The target was eL22, a protein of the large subunit of the eukaryotic ribosome, and the binder was a nanobody of 112 residues.

Target sequence: MAPVKKLVAKGGKKKKQVLKFTLDCTHPVEDGIMDAANFEQFLQERIKVNGKAGNLGGGVVTIERSKSKITVTSEVPFSKRYLKYLTKKYLKKNNLRDWLCVVANSKESYELRYFQINQDEEEEEDED

Starting design: EVQLVESGGGLVQAGGSLRLSCVASGISVRRAFLAWYRQPPGNERDWVATIWYSLTTSADSVKGRFTVSRDNAKNTLYLQMNSLEPEDTATYYCWDRDNKIWGQGTLVTVSS

A model of the two together, with the target as the first chain:
């Protein structure tokens, strides 16, 4: 038993992963149309752990904000898509869905970007 | 040379209305990302409202009371302020994001 006791460690320890995702809100926050602290609080209130929202699972999920970037760290399973879903809900609540889209920068990050508007049509209207 | 010139500020009673203008030169307001900010006495400049193409958005504190708009023919940005409150007292600035140019500001004083 003793020589293979590390087998016990292997089975029970694999689930000890920490997930970290970031949301870069620099553009809309610097432009004044989005409040990063308000968004941070929205996430704190809406993230569910074991079906319960509002307490971040008693601390197994943490949210940190550095300037205009939000970092969500989780000791339990937490999907990047869930974070995108909540971000889209925030944008809709704040009437920003027509302004901003949620774009993946990496496997572990999102950025809020403005939609691209077709400027050629506006130049044609400028023909007087 | 991009230039923004605000006007229309003044003294108004609480509950009243006022329309601010921001005349632009060197840019077309039709395509510009333009915003109104305000600076209450002794405080930092706060965002009020933004217009970009056909999209508008405003701060929660003024939503429903202030409306941003533009007149492309006059190359002018407007801020219609209704139901004014004493806390709306501030110098109001218009701002062009892409050129990072501020206007000189127009003072609005709302009295009780």
């Amino acid at each position: 038993m003793a020589p293979v006791k590390k087998l016990v460690a292997k089975g029970g320890k694999k689930k000890k992963q920490v997930l970290k995702f970031t949301l870069d809100c620099t553009h809309p926050v610097e432009d004044g149309i989005m409040d990063a602290a308000n968004f941070e609080q929205f996430l704190q209130e809406r993230i569910k752990v074991n079906g319960k929202a509002g307490n971040l699972g008693g601390g197994v999920v943490t949210i940190e904000r550095s300037k205009s970037k939000i970092t969500v760290t989780s000791e339990v399973p937490f999907s990047k898509r869930y974070l995108k879903y909540l971000t889209k809900k925030y944008l809709k609540k704040n009437n920003l869905r027509d302004w901003l889209c949620v774009v993946a920068n990496s496997k572990e990050s999102y950025e809020l970007r403005y939609f691209q508007i077709n400027q050629d049509e506006e130049e044609e209207e400028d023909e007087d | 040379e991009v230039q923004l010139v605000e006007s229309g500020g003044g003294l108004v009673q609480a509950g009243g209305s006022l329309r601010l203008s921001c005349v632009a030169s060197g840019i077309s307001v039709r395509r510009a990302f333009l915003a109104w900010y305000r600076q209450p006495p002794g405080n930092e400049r706060d965002w009020v409202a933004t217009i970009w193409y056909s999209l508008t958005t405003s701060a929660d504190s003024v939503k429903g009371r202030f409306t941003v708009s533009r007149d492309n023919a006059k190359n002018t940005l407007y801020l219609q302020m209704n139901s004014l409150e004493p806390e709306d007292t501030a110098t109001y600035y218009c701002w062009d994001r892409d050129n990072k140019i501020w206007g000189q500001g127009t003072l609005v004083t709302v009295s009780s």

Residues are numbered sequentially along each chain, not by an antibody scheme. Nothing here was measured: the structures were modelled, and each change was judged by how a structure prediction model rated the interface.

The starting design sat across the target's D31, G32 and I33 and a neighbouring patch made of D98, W99, Y114 and I117. From CDR1, the binder's F33 lay against the target's D31, W99 and Y114. CDR2 supplied W52, Y53, L55, T50 and T57, which between them covered the patch and reached back to the target's I33.

The binder's framework took part too, with Y37 hydrogen bonding to the backbone of the target's D31 and W47 resting on its G32 and I33. From CDR3, R97 formed a salt bridge with that same D31. This design was the first baseline, meaning the best so far, on which each trial was built and against which it was compared.

## Trial 1: R30Y, W95R and R97L

Swapping R30Y in CDR1 together with W95R and R97L in CDR3 was predicted to be harmful. The binder's R30 had only grazed the target's E122 and E125, and its W95 had only brushed the target's D31, but R97 had held the salt bridge. The variant could not be placed with confidence, so there were no new contacts to read. Losing the bridge was a plausible cause, though the three swaps could not be separated.

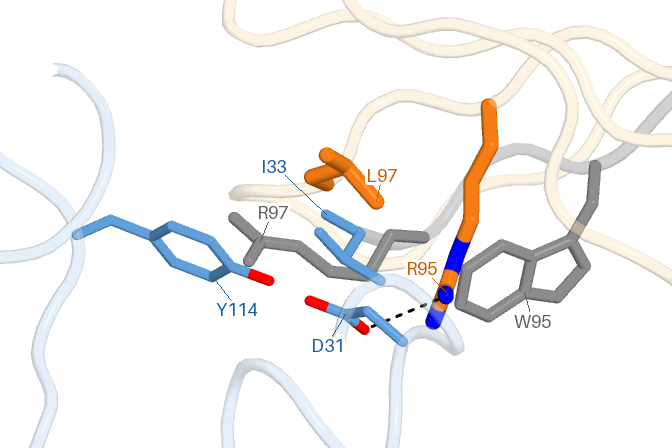
The binder's R97L and W95R near the target's D31, I33 and Y114, with old side chains in gray, new ones in orange and target residues in blue. Each close-up shows one of several predicted models, with close polar atoms joined by dashes; the text counts only contacts that most of the models share.

## Trial 2: S28L and F33V

Two CDR1 swaps, S28L and F33V, were also predicted to do harm. The binder's S28 had no consistent partner, whereas its F33 had touched the target's D31, W99 and Y114. Valine is short and branches close to the backbone, so it may have failed to span that space. No reliable pose emerged to check this, and S28L could have contributed.

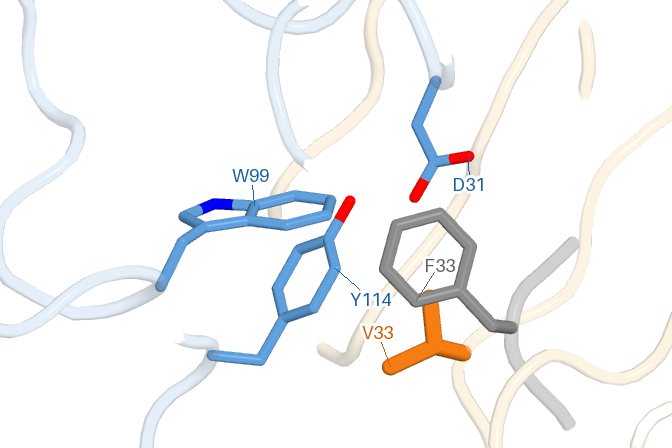
The binder's F33V beside the target's D31, W99 and Y114.

## Trial 3: R97W

On its own, R97W in CDR3 came out as harmful in the prediction. The binder's arginine had both leaned on the target's D31 and paired with its negative charge. Tryptophan offers plenty of surface but no positive charge, and the binding mode became uncertain. The likely lesson was that bulk could not stand in for that charge pairing.

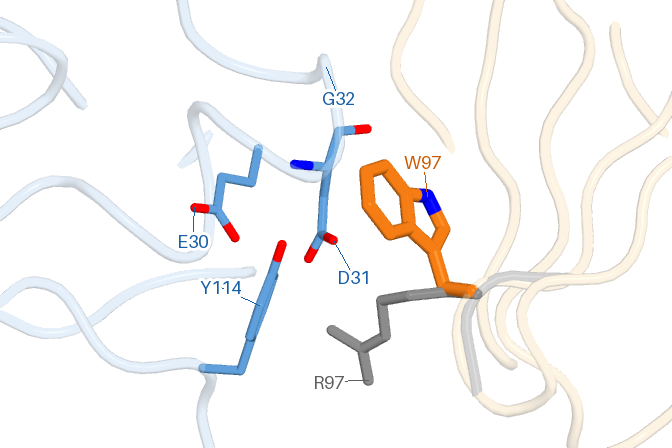
The binder's R97W, with the variant laid onto the baseline's pose, near the target's E30, D31, G32 and Y114.

## Trial 4: S28D, F33Y and L55F

The prediction for S28D and F33Y in CDR1, combined with L55F in CDR2, was a harmful one. Again the model found no convincing arrangement. The binder's F33 gained a hydroxyl, and its L55, which had rested on the target's D98 and W99, became a rigid ring. Either might have crowded the area around W99, but neither could be singled out from the other or from S28D.

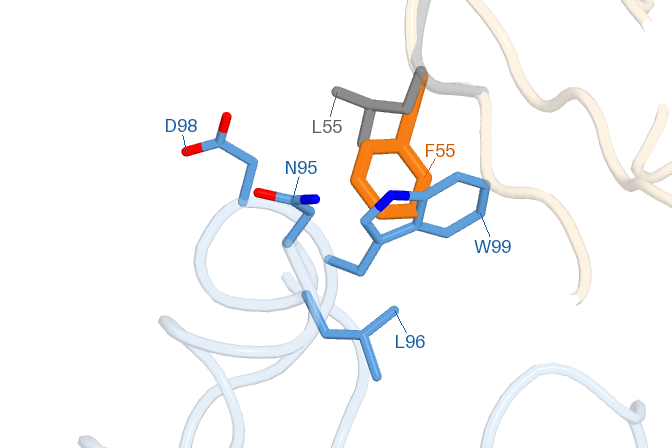
The binder's L55F, with the variant laid onto the baseline's pose, near the target's N95, L96, D98 and W99.

## Trial 5: Y53E and R97L

Pairing Y53E in CDR2 with R97L in CDR3 was predicted to be harmful. The binder's Y53 had covered the target's I117, a nonpolar side chain that is a poor partner for glutamate, and leucine could not keep R97's salt bridge. The pose was unresolved, as it had been each time R97 was replaced so far.

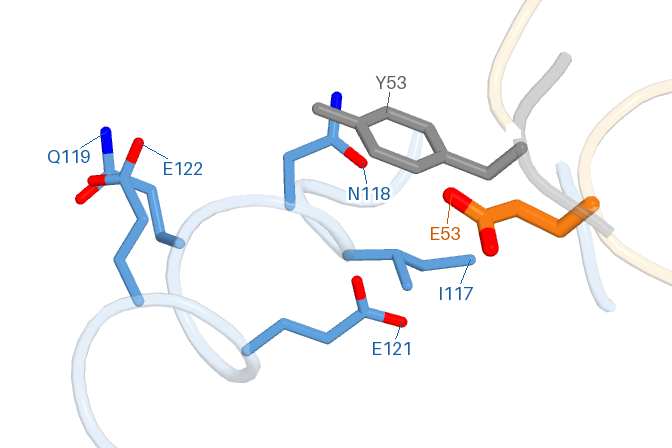
The binder's Y53E near the target's I117, N118, Q119, E121 and E122.

## Trial 6: F33L and L55S

F33L in CDR1 and L55S in CDR2 made a harmful pair, according to the model. Both shrank binder side chains that had touched the target's W99, and serine also gave up leucine's greasy surface. Thinner cover over that tryptophan was a reasonable guess at the cause, but without a dependable pose it remained a guess.

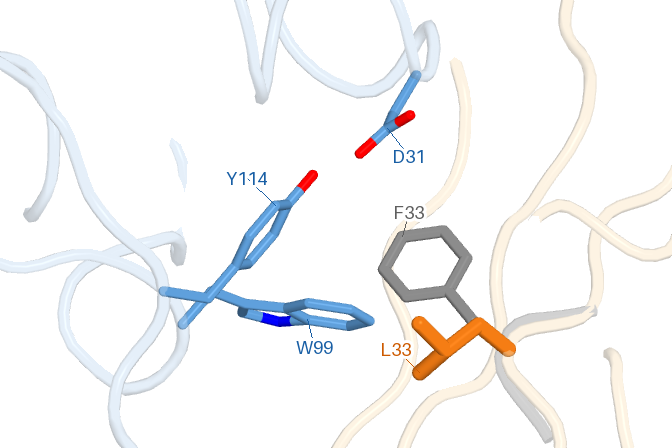
The binder's F33L, with the variant laid onto the baseline's pose, beside the target's D31, W99 and Y114.

## Trial 7: F33M

The single CDR1 swap F33M was predicted to be helpful. Methionine kept the contacts with the target's D31 and Y114 while letting go of W99. Around it, the binder's T50 gained a hydrogen bond to the backbone of the target's D31, Y53 reached W99, and L55 reached the target's I33. In exchange, the binder's Y37 lost its hydrogen bond, W47 left the target's I33, and T50 left W99.

Methionine is unbranched and flexible, so it may have let the surfaces settle in a way the rings and branched side chains tried there had not. F33M joined the baseline.

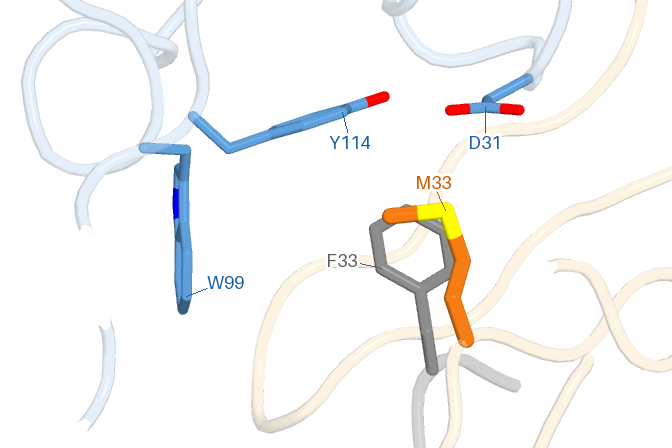
The binder's F33M beside the target's D31, W99 and Y114.

## Trial 8: W52R and T57L

In CDR2, W52R with T57L was predicted to help. The binder's W52 had lain against the target's W99, Y114 and I117. Arginine stayed on W99 and added a hydrogen bond to the backbone of the target's F115. At binder position 57, threonine had touched the target's I33 and hydrogen bonded to the backbone of G32. Leucine gave up that bond but met a wider nonpolar patch of I33, L96 and W99.

The pose shifted, reversing the previous trial's gains and losses at the binder's Y37, W47, T50, Y53 and L55. Both new side chains looked well suited, although this trial could not divide the credit. Both were carried forward.

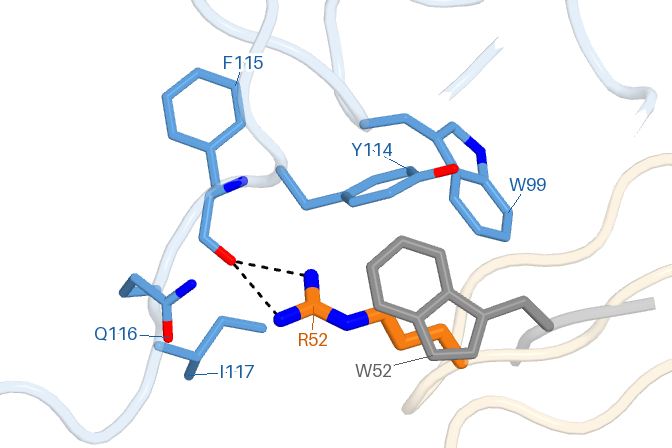
The binder's W52R among the target's W99, Y114, F115, Q116 and I117.

## Trial 9: Y53N and L55A

Trimming CDR2 with Y53N and L55A was harmful by the model's estimate. Where the binder's tyrosine had rested on the target's I117, asparagine only skimmed I117 and E121. Alanine still touched the target's W99 but no longer reached D98. The binder's R52 picked up a contact with I117, which apparently did not make up for the lost coverage.

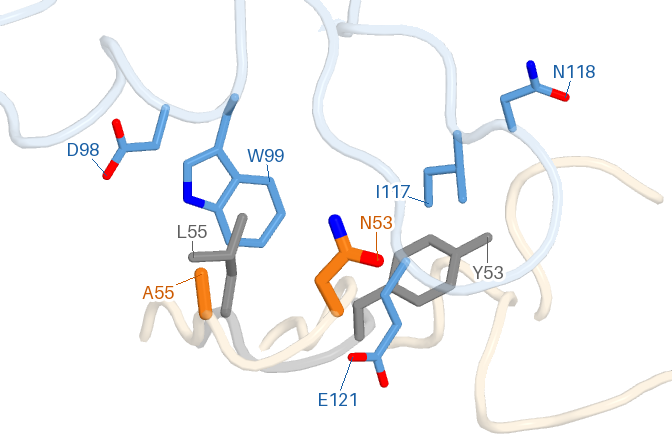
The binder's L55A and Y53N near the target's D98, W99, I117, N118 and E121.

## Trial 10: S54D, L55K and S58D

Three CDR2 swaps, S54D, L55K and S58D, were together predicted to be helpful. The binder's L55 had simply rested on the target's D98 and W99. Lysine kept the W99 contact and formed a salt bridge with D98, which suits a side chain with a hydrocarbon stem and a charged tip.

Binder positions 54 and 58 had no lasting target contact before or after. The bridge was therefore the most visible explanation, but L55K was not tested alone. All three swaps entered the baseline.

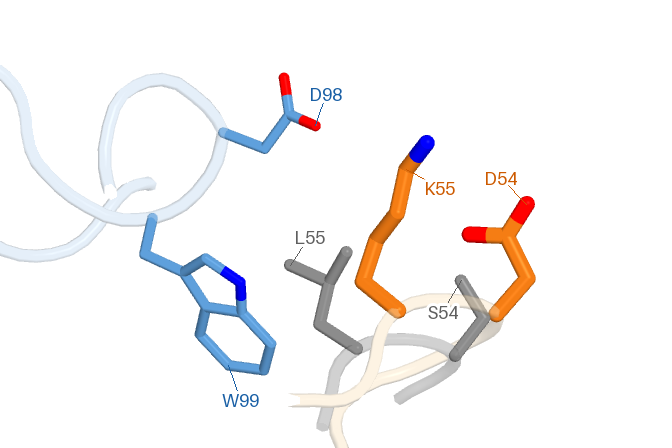
The binder's L55K and S54D near the target's D98 and W99.

## Trial 11: Y53F, T56F and R97S

Y53F and T56F in CDR2, with R97S in CDR3, were predicted to be very harmful. By now the binder's R97 was hydrogen bonding to the target's H27 and lying against D31 and Y114, as well as making its salt bridge. Serine managed only a hydrogen bond to D31. The pose moved, and the binder's M33 came onto the target's D31 while Y37 stopped packing against it.

The binder's F53 still covered the target's I117, and F56 grazed W99 much as threonine had. That made R97S the leading suspect.

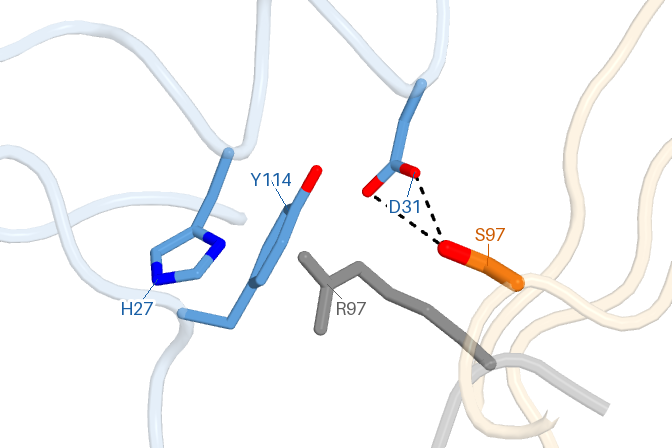
The binder's R97S near the target's H27, D31 and Y114.

## Trial 12: R31D and T56V

The model rated R31D in CDR1 plus T56V in CDR2 as harmful. Binder position 31 had no regular partner as either arginine or aspartate, and position 56 only brushed the target's W99 as either threonine or valine. The contacts did not explain this result.

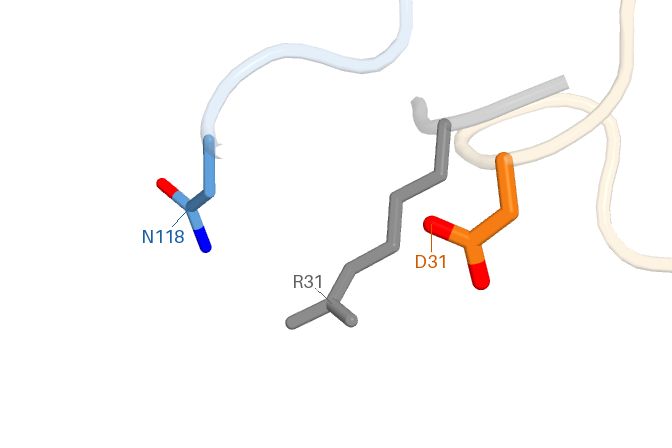
The binder's R31D with the target's N118.

## Trial 13: L57R

Taken alone, L57R in CDR2 was predicted to be strongly harmful. Arginine kept leucine's contacts with the target's I33, L96 and W99, and even added hydrogen bonds to the backbone of I33 and N94. Meanwhile, the binder's Y37 lost its packing against the target's D31. Putting a large, charged group on this nonpolar patch probably cost more than the new bonds returned, a reminder that extra contacts need not make a better design.

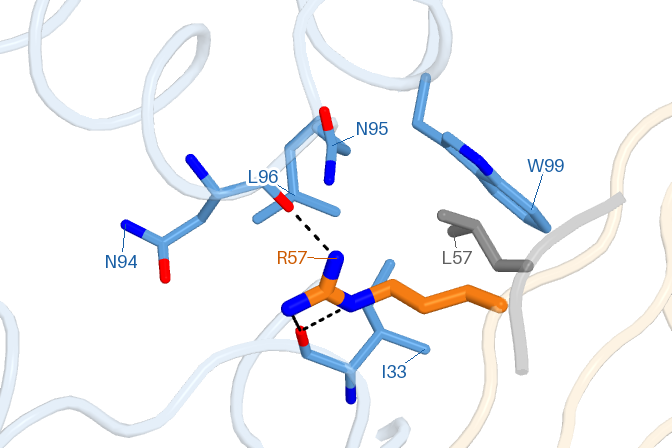
The binder's L57R among the target's I33, N94, N95, L96 and W99.

## Trial 14: M33F, R52W and L57R

Restoring two original residues with M33F in CDR1 and R52W in CDR2, alongside L57R, had a large harmful effect in the prediction. The binder's F33 touched the target's W99 and Y114, just as methionine did in the baseline. W52 regained the target's Y114 but lost the backbone bond to F115, and R57 repeated its contacts from the previous trial.

The binder's Y37 again lost packing on the target's D31, and R97 lost its bond to H27. Since L57R had been so damaging alone, little could be concluded about the other two swaps.

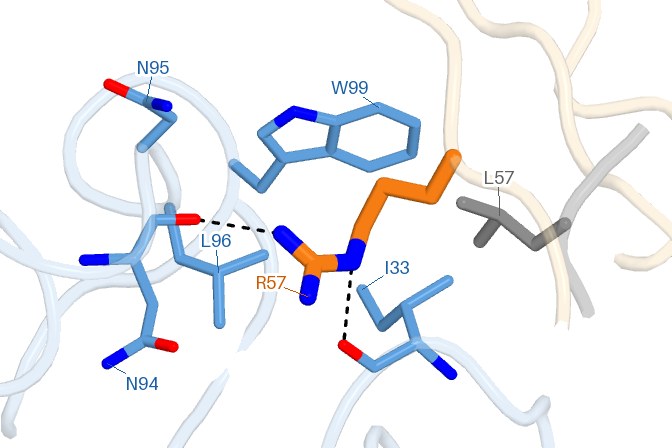
The binder's L57R, as modelled in this variant, near the target's I33, N94, N95, L96 and W99.

## Trial 15: R52W, K55L and L57Y

The CDR2 combination of R52W, K55L and L57Y was expected to be highly harmful. Tryptophan gave up the bond to the target's F115, and leucine touched D98 and W99 without the salt bridge. Tyrosine covered the target's I33, L96 and W99 and extended to N94, hydrogen bonding to its backbone.

The pose shifted, costing the binder's Y37 its packing on the target's D31 and R97 its bond to H27. The two lost CDR2 interactions and the extra bulk at binder position 57 could each have played a part.

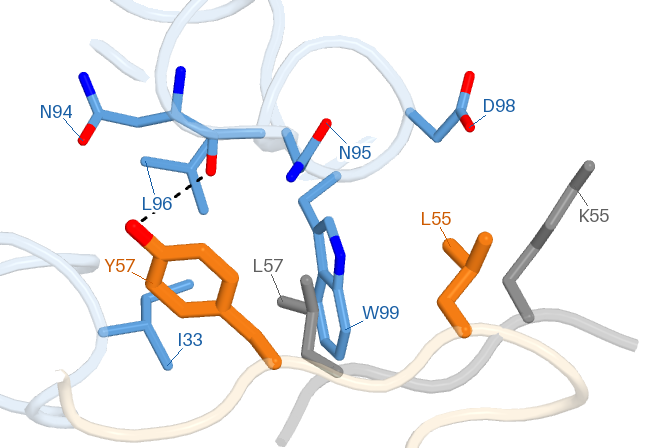
The binder's L57Y and K55L near the target's I33, N94, N95, L96, D98 and W99.

## Trial 16: R52W

By itself, R52W in CDR2 was predicted to be very harmful. Both side chains touched the target's W99 and I117, and tryptophan added Y114. Only arginine, however, hydrogen bonded to the backbone of F115, and without it the binder's Y37 also lost its packing on the target's D31. This isolated arginine's value in the baseline and suggested that a long side chain with a hydrogen-bonding tip suited the site better than a broad ring.

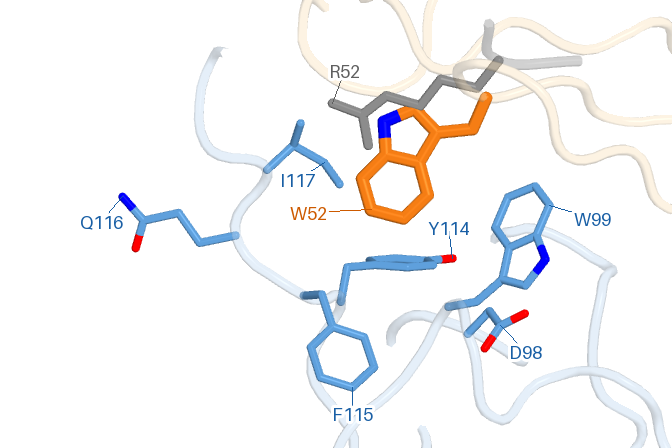
The binder's R52W among the target's D98, W99, Y114, F115, Q116 and I117.

## The resulting design

The best design overall came from trial 10 and carried F33M, W52R, S54D, L55K, T57L and S58D. It was predicted to be far better than the start, although confidence in its modelled interface was only moderate.

Final design: EVQLVESGGGLVQAGGSLRLSCVASGISVRRAMLAWYRQPPGNERDWVATIRYDKTLDADSVKGRFTVSRDNAKNTLYLQMNSLEPEDTATYYCWDRDNKIWGQGTLVTVSS

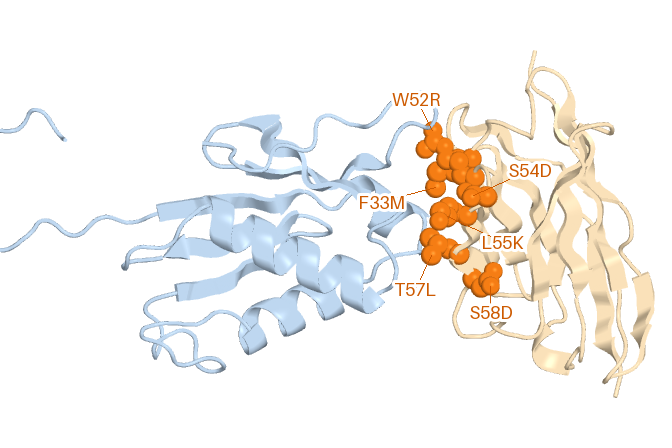
The whole final complex, with the target in pale blue, the binder in pale orange and the side chains that differ from the start as orange spheres.

## What this target wants

The predictions favored a binder that covered the target's W99 and made specific polar contacts around it. Arginine at binder position 52 lay on W99 and I117 while bonding to the backbone of F115. Arginine at 97 paired with the target's D31 and also reached H27 and Y114. Lysine at 55 paired with the target's D98, though its benefit was seen only alongside S54D and S58D.

Among these, the favored packing came from a flexible methionine at binder position 33 against the target's W99 and Y114, a leucine at 57 on the target's I33, L96 and W99, and an aromatic ring at 53 over I117. The binder's Y37, W47, T50 and W95 completed the interface, and Y37's packing on the target's D31 was lost in every one of the very harmful trials.

The clearest things to avoid, each predicted to be harmful as a single swap, were tryptophan at binder position 52 or 97 and arginine at 57. Combined swaps also argued, less firmly, against any other loss of R97 and against small side chains at 53 and 55. In these models, positive charge paid where it met an acidic side chain or the backbone of F115, while the patch around the target's I33 and L96 was better served by a modest nonpolar residue.